Biochemist: The surface this minibinder covers on endoribonuclease YbeY, from the Parcubacteria group, spans several strands, two helical stretches and nearby loops.

The target sequence is MLEINNLTTTKIDENFLKEIAKIVLKGEKKEGNISLAFIGPNRMRKLNKKYRGKNRVTDVLAFEEKGLTLQPWSQELQKVQGLGEIVICLREVKKNSKRLNEPFEKELARVFLHGILHLLGYDHEKSEEESEKMKEKEEKYLKGIVKLGNE

The starting binder is QEEEIFFDALRAQRLASALEQLIENFDLSDEQLRFYEENKRKAEKSKYPAKYYKKAYRKIYRELAQ

Predicted structure:
């Protein structure tokens, strides 16, 4: 389940985000609850400083639910497990989409699914191999999103 | 701090929703339901509710997973 809290004035297509979460979780053979919040740059900077030690704005932070994931014995129990929280700064997403010459919706999708992969345990800073693996998965899942076009 | 209160509220919302899903999809014992209600009451009175929802969620989830 995806719970969305938009603390900005930017209108967001929630069904689009729910589709992204569904595609990624299905592809990773995972289930569970994700909390997504959209926040402004000042709050993102403060969170990044507080929890990552970096006093700068970033586009996404992911906070995995540590120590809760047991070996689930049933699919019903997997559905109610907590995966964690994702916070996204839409201003940074817009800035990056312009820098990359990509549509805003595509960059938002990439940033959000990147955050989901982090909640699932992928860590692109762990090794170059892990970074390439995450990039491949991001490209794979982006192709499966109907709103962003075809194949 | 304001950042901590914001993050706690976000986490609390997710944990509370997950707890409600446990209650809706599983038969909980009277003891588990009392534990849920006690922690929900504490969470509703707290500036930092996430710890109460987390305590209830983790205990009930673990018991159901056994």
């Amino acid at each position: 389940m995806l719970e969305i809290n938009n603390l900005t004035t930017t209108k967001i297509d929630e069904n689009f985000l729910k589709e992204i979460a569904k595609i990624v979780l299905k592809g990773e053979k995972k289930e569970g609850n994700i909390s997504l919040a959209f926040i402004g740059p000042n709050r993102m900077r403060k969170l990044n400083k507080k929890y990552r030690g970096k006093n700068r704005v970033t586009d996404v932070l992911a906070f995995e639910e540590k120590g809760l994931t047991l070996q689930p014995w049933s699919q019903e129990l997997q559905k109610v497990q907590g995966l964690g929280e994702i916070v996204i700064c839409l201003r940074e997403v817009k800035k990056n989409s312009k820098r990359l010459n990509e549509p805003f919706e595509k960059e938002l999708a990439r940033v959000f699914l990147h955050g989901i992969l982090h909640l699932l345990g992928y860590d692109h800073e762990k090794s170059e191999e892990e970074s390439e693996k995450m990039k491949e998965k991001e490209e794979k899942y982006l192709k499966g999103i109907v709103k962003l076009g075809n194949e | 701090q304001e950042e901590e209160i914001f993050f706690d509220a976000l986490r609390a919302q997710r944990l509370a929703s997950a707890l409600e899903q446990l209650i809706e999809n599983f038969d909980l014992s009277d003891e588990q339901l009392r534990f849920y209600e006690e922690n929900k009451r504490k969470a509703e009175k707290s500036k930092y509710p996430a710890k109460y929802y987390k305590k209830a969620y983790r205990k009930i989830y673990r018991e159901l997973a056994q």

Structural biologist: The binder's first helix lies across the strands, while its third meets a target loop and the adjoining helix. Every structure and binding outcome here is computed, not measured.

Biochemist: Is a mutant with Q21S, Y61W and R62L stronger or weaker?

Structural biologist: Neither; predicted binding is about equal. S21 loses the hydrogen bond to target N33, and W61 the one to target L77's backbone, while W61 and L62 both gain packing against target L68. These may offset each other. The start remains the working design.

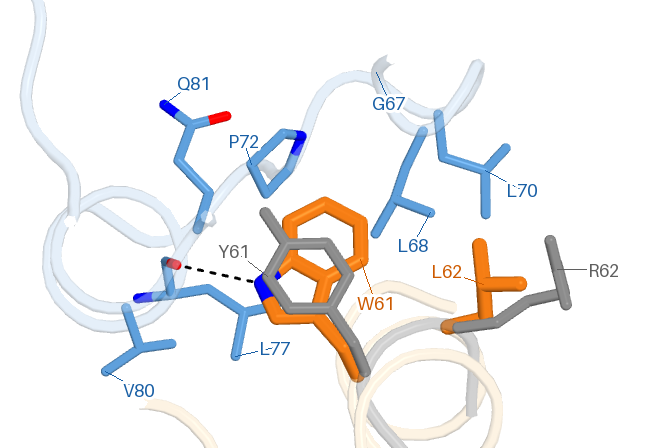
Y61W and R62L near target L68, L70, L77 and V80, with old side chains gray, new ones orange and target residues blue. Throughout, dashed lines are the polar contacts of just the one model drawn; only those that persist from model to model count as bonds in the text.

Biochemist: Which way does affinity move with Q1D, R14N and Y61V?

Structural biologist: Upward, in the prediction. D1 gains a salt bridge to target K50. N14 trades arginine's salt bridges for hydrogen bonds to target E85 and the G84 backbone. V61 rests against target W73, giving up tyrosine's contacts around target L77. All three carry forward, though none can take sole credit.

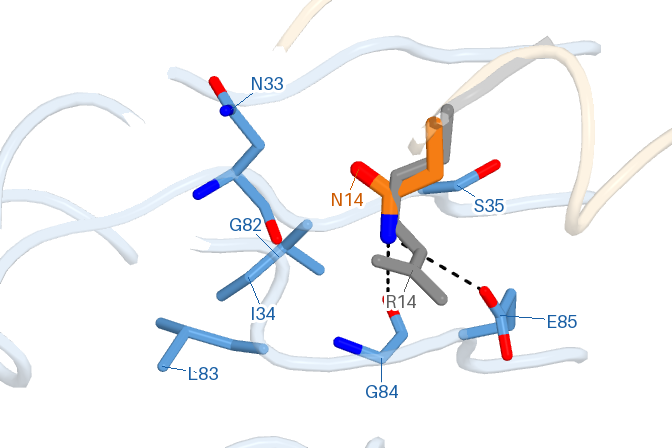
R14N near target S35, G84 and E85.

Biochemist: Would binding suffer with R62M?

Structural biologist: No, it is expected to hold steady. This third-helix arginine only grazes target Q71, and methionine finds no lasting partner, so little seems at stake. R62 stays.

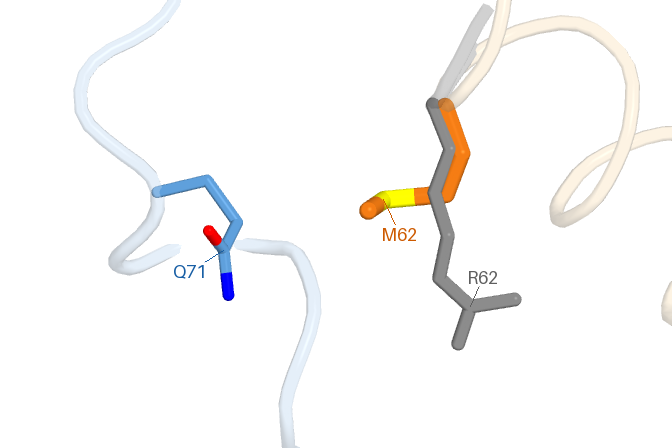
R62M near target Q71.

Biochemist: What happens with F6T, N14T and R62S?

Structural biologist: Predicted binding goes down. Binder F6 nestles among target L7, I39, R43 and L47, a patch the small threonine hardly reaches. T14 still hydrogen-bonds, S62 has no steady contact, and the binder's D1 salt bridge disappears. Losing the ring is a plausible cause, but this mutant doesn't isolate it. None is kept.

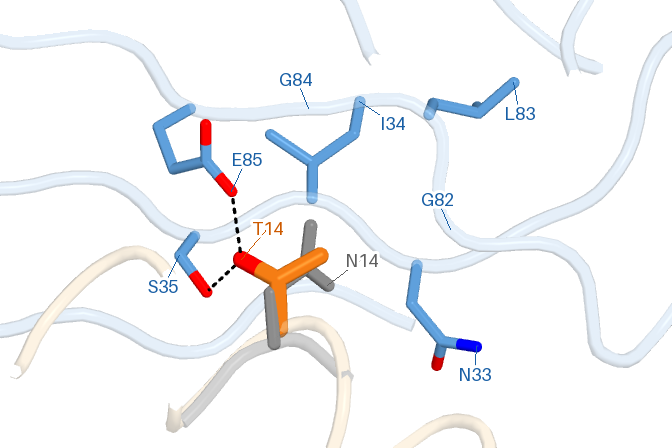
N14T near target N33, S35, G82 and E85.

Biochemist: Stronger or weaker with L10Q?

Structural biologist: Weaker, as modelled. Leucine, on the first helix, lies against target A37 and E85. Glutamine only brushes them, and binder Q13 loses its hydrogen bond to target N5. This part of the strands seems to prefer nonpolar cover, so L10 stays.

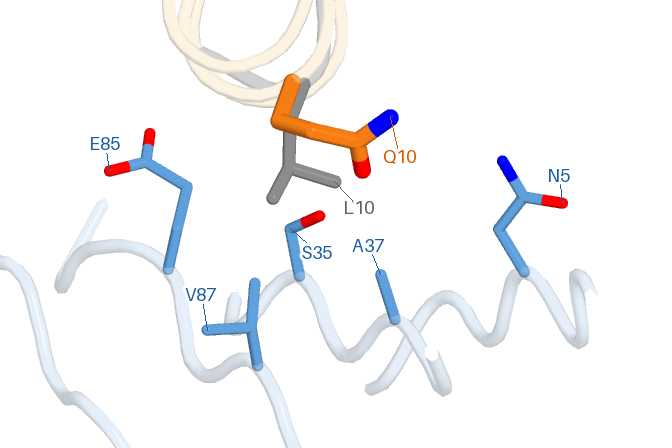
L10Q near target N5, S35, A37 and E85.

Biochemist: Where does affinity go with E4R?

Structural biologist: Nowhere; the prediction stays put. Glutamate leans on target K50, whereas arginine merely skims K50 and Y51. Tolerance of a charge reversal suggests a peripheral position. The working design is unchanged.

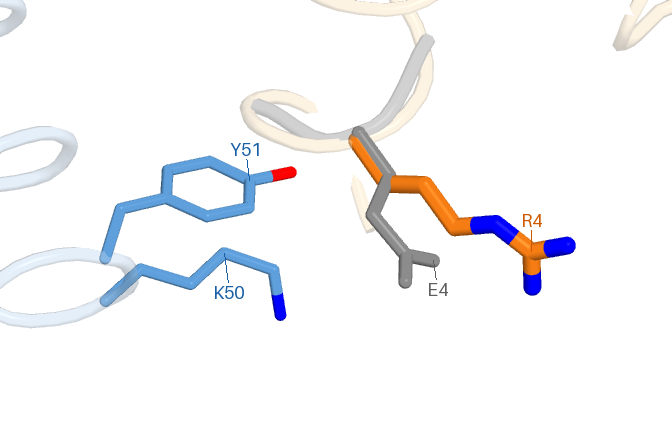
E4R near target K50 and Y51.

Biochemist: Would F6E hurt binding?

Structural biologist: Yes, predicted binding suffers, and F6 stays. The mutant has no reliable modelled placement, so its contacts are unknown. Presumably a carboxylate is a poor replacement for a ring against target L7, I39 and L47, even with target R43 nearby.

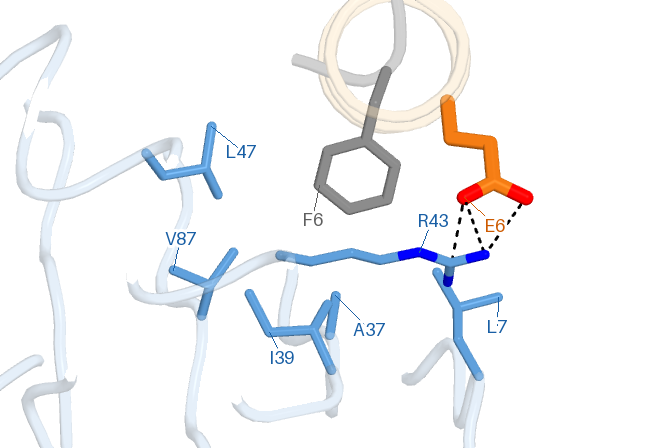
F6E with target L7, I39, R43 and L47.

Biochemist: What happens to binding with F7M?

Structural biologist: It is predicted to rise sharply. Methionine keeps the ring's contacts with target Y51 and F63 and also reaches L47. One helical turn along, binder R11 gains a salt bridge to target E65 and a hydrogen bond to the E64 backbone, although some hydrogen bonds elsewhere go. A flexible chain may fit this hydrophobic patch better than a rigid ring. M7 joins the working design.

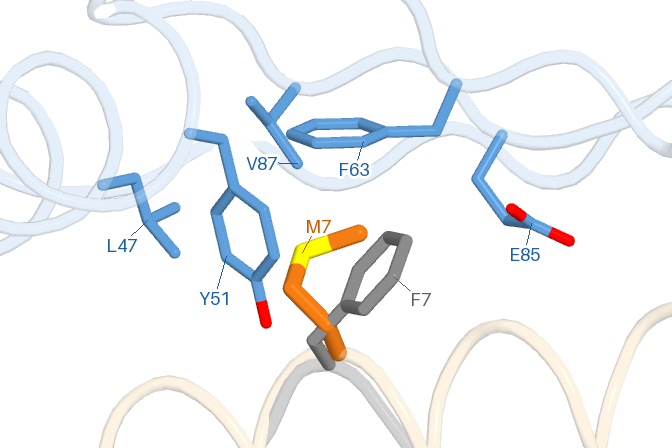
F7M near target L47, Y51 and F63.

Biochemist: Which word fits Q21W, stronger or weaker?

Structural biologist: Weaker, by prediction. Tryptophan adds contact with target K79 but loses glutamine's hydrogen bond to target N33, and binder L10 and R11 shed contacts too. The bulky ring may disturb how the first helix sits. Q21 stays.

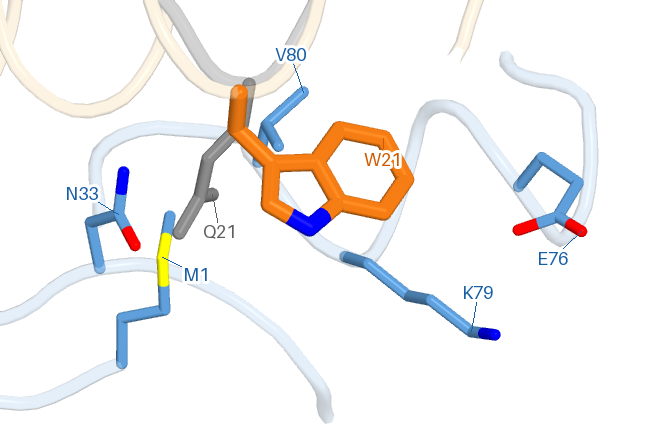
Q21W near target M1, N33, K79 and V80.

Biochemist: Which direction does affinity take with N25R?

Structural biologist: Computed affinity stays level. Asparagine scarcely reaches target V80. Arginine lies against both V80 and K79, but brings its positive charge close to that lysine, perhaps cancelling the benefit. It isn't kept.

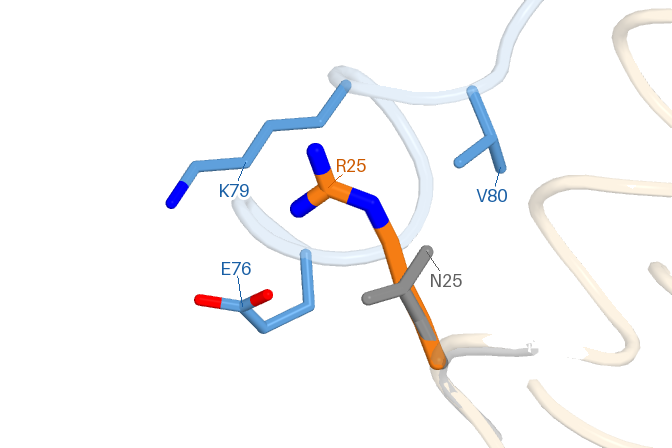
N25R near target K79 and V80.

Biochemist: If L22I were made, would binding suffer?

Structural biologist: No, modelled binding holds. Both isomers contact target V80, so moving the branch point seems to matter little. The working design is unchanged.

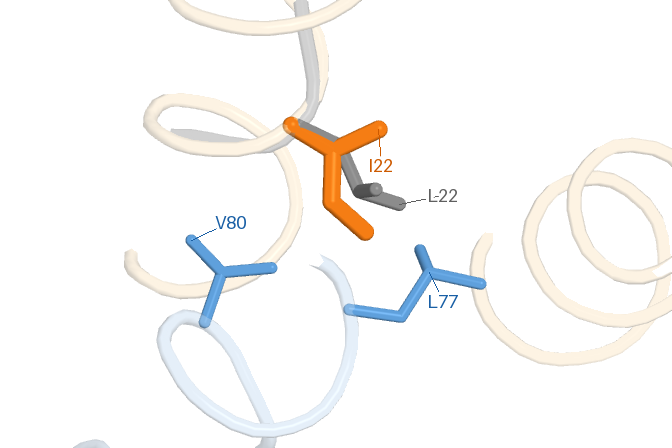
L22I near target L77 and V80.

Biochemist: What does R58Y do to binding?

Structural biologist: It is expected to stay put. Arginine only grazes target L68, while tyrosine settles against G67 and L68 and hydrogen-bonds to target E65 and the G67 backbone. However, binder R11 loses its bonds to the target backbone, which may even the trade. R58 stays.

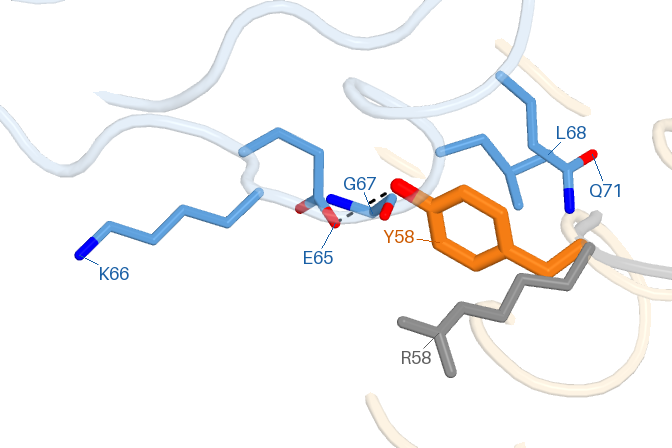
R58Y near target E65, G67 and L68.

Biochemist: Stronger or weaker with N14R, S17N and E38R?

Structural biologist: Predicted weaker. R14 forms salt bridges with target E65 and E85 but gives up asparagine's hydrogen bonds to target S35 and the N33 and G84 backbones. N17 keeps serine's bond to target E3, and position 38, on the second helix, has no steady contact either way. Position 14 is the natural suspect, though this mutant alone can't establish that. All three are dropped.

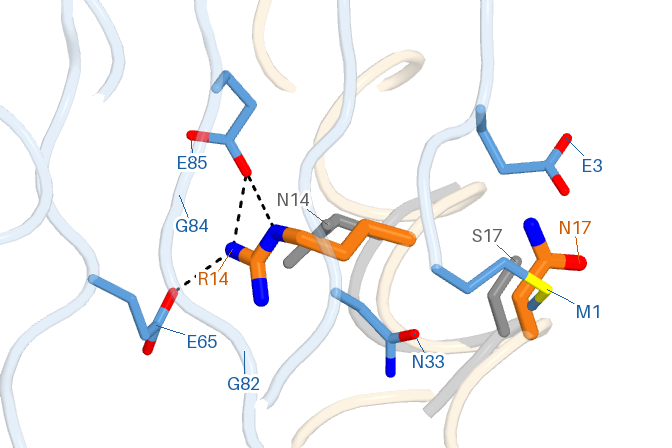
N14R and S17N near target E3, N33, E65 and E85.

Biochemist: How does affinity move with D1R, R11N and L64M?

Structural biologist: Downward, as computed. R1 loses the salt bridge to target K50. N11 hydrogen-bonds to target E65 and E85, but lacks arginine's charge pairing and backbone bonds. M64 touches target L77 as leucine does. Lost charge complementarity may explain the drop, without singling out one substitution. None carries forward.

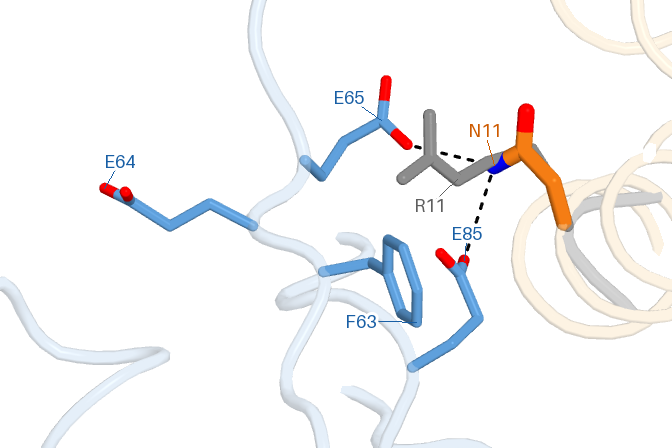
R11N near target F63, E64, E65 and E85.

Biochemist: Would binding suffer with L22G?

Structural biologist: No, it is predicted to improve. Glycine gives up most of leucine's contact with target V80, so the local contacts don't explain the gain. Elsewhere, binder F26 now meets target V80 and binder L15 meets target E65, while binder Q21 loses its bond to target N33. Removing bulk may let the helix settle differently. G22 enters the working design.

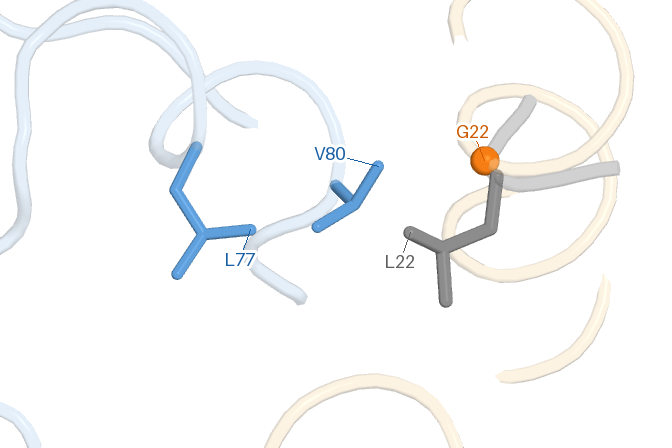
L22G near target L77 and V80.

Biochemist: What happens with N14R by itself?

Structural biologist: Predicted binding falls steeply. Arginine pairs with target E65 and E85 and keeps a bond to the G84 backbone, but the hydrogen bonds to target N33 and S35 vanish. Binder L10 and R11 also lose contacts. The long side chain probably crowds a spot where asparagine fits closely, at a cost the salt bridges don't repay. N14 stays.

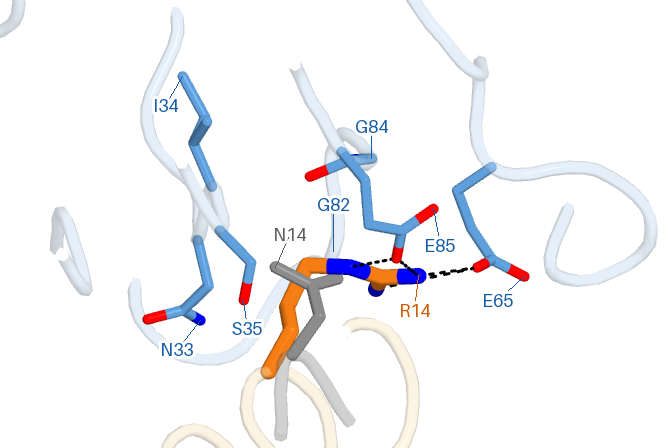
N14R near target N33, S35, E65, G84 and E85.

Biochemist: Which design comes out best overall?

Structural biologist: The one carrying Q1D, F7M, R14N, L22G and Y61V. It is predicted to bind far better than the start, with a confidently modelled interface.

Its sequence is DEEEIFMDALRAQNLASALEQGIENFDLSDEQLRFYEENKRKAEKSKYPAKYYKKAYRKIVRELAQ

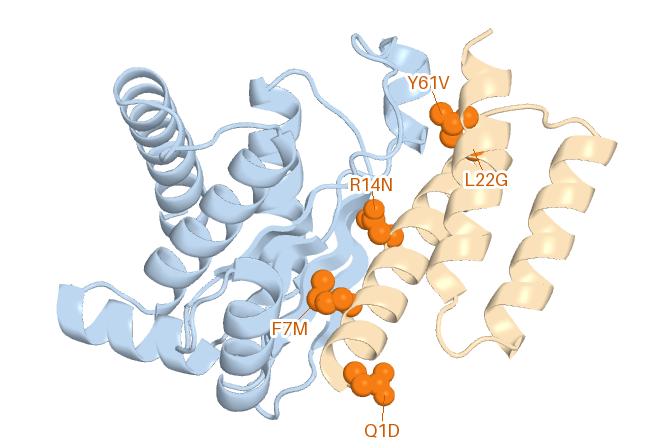
The final complex, with the target pale blue, the binder pale orange and side chains that differ from the start as orange spheres.

Biochemist: So what does this target want from a binder?

Structural biologist: The predictions favor a first helix with nonpolar anchors: phenylalanine at 6 against target L7, I39 and L47, flexible methionine at 7 against target L47, Y51 and F63, and leucine at 10 over target A37. Beside them, they favor compact asparagine at 14, hydrogen-bonding to target S35 and the nearby backbone.

Arginine at 11, facing target E65 and E85, also looks useful, as do aspartate at 1 and valine at 61, though that evidence comes only from combined substitutions. Glycine does better than leucine at 22, and binder positions 4, 25, 58 and 62 each tolerate a change without gain. The predictions argue against polar replacements at 6 or 10, tryptophan at 21 and especially arginine at 14, however attractive its salt bridges look.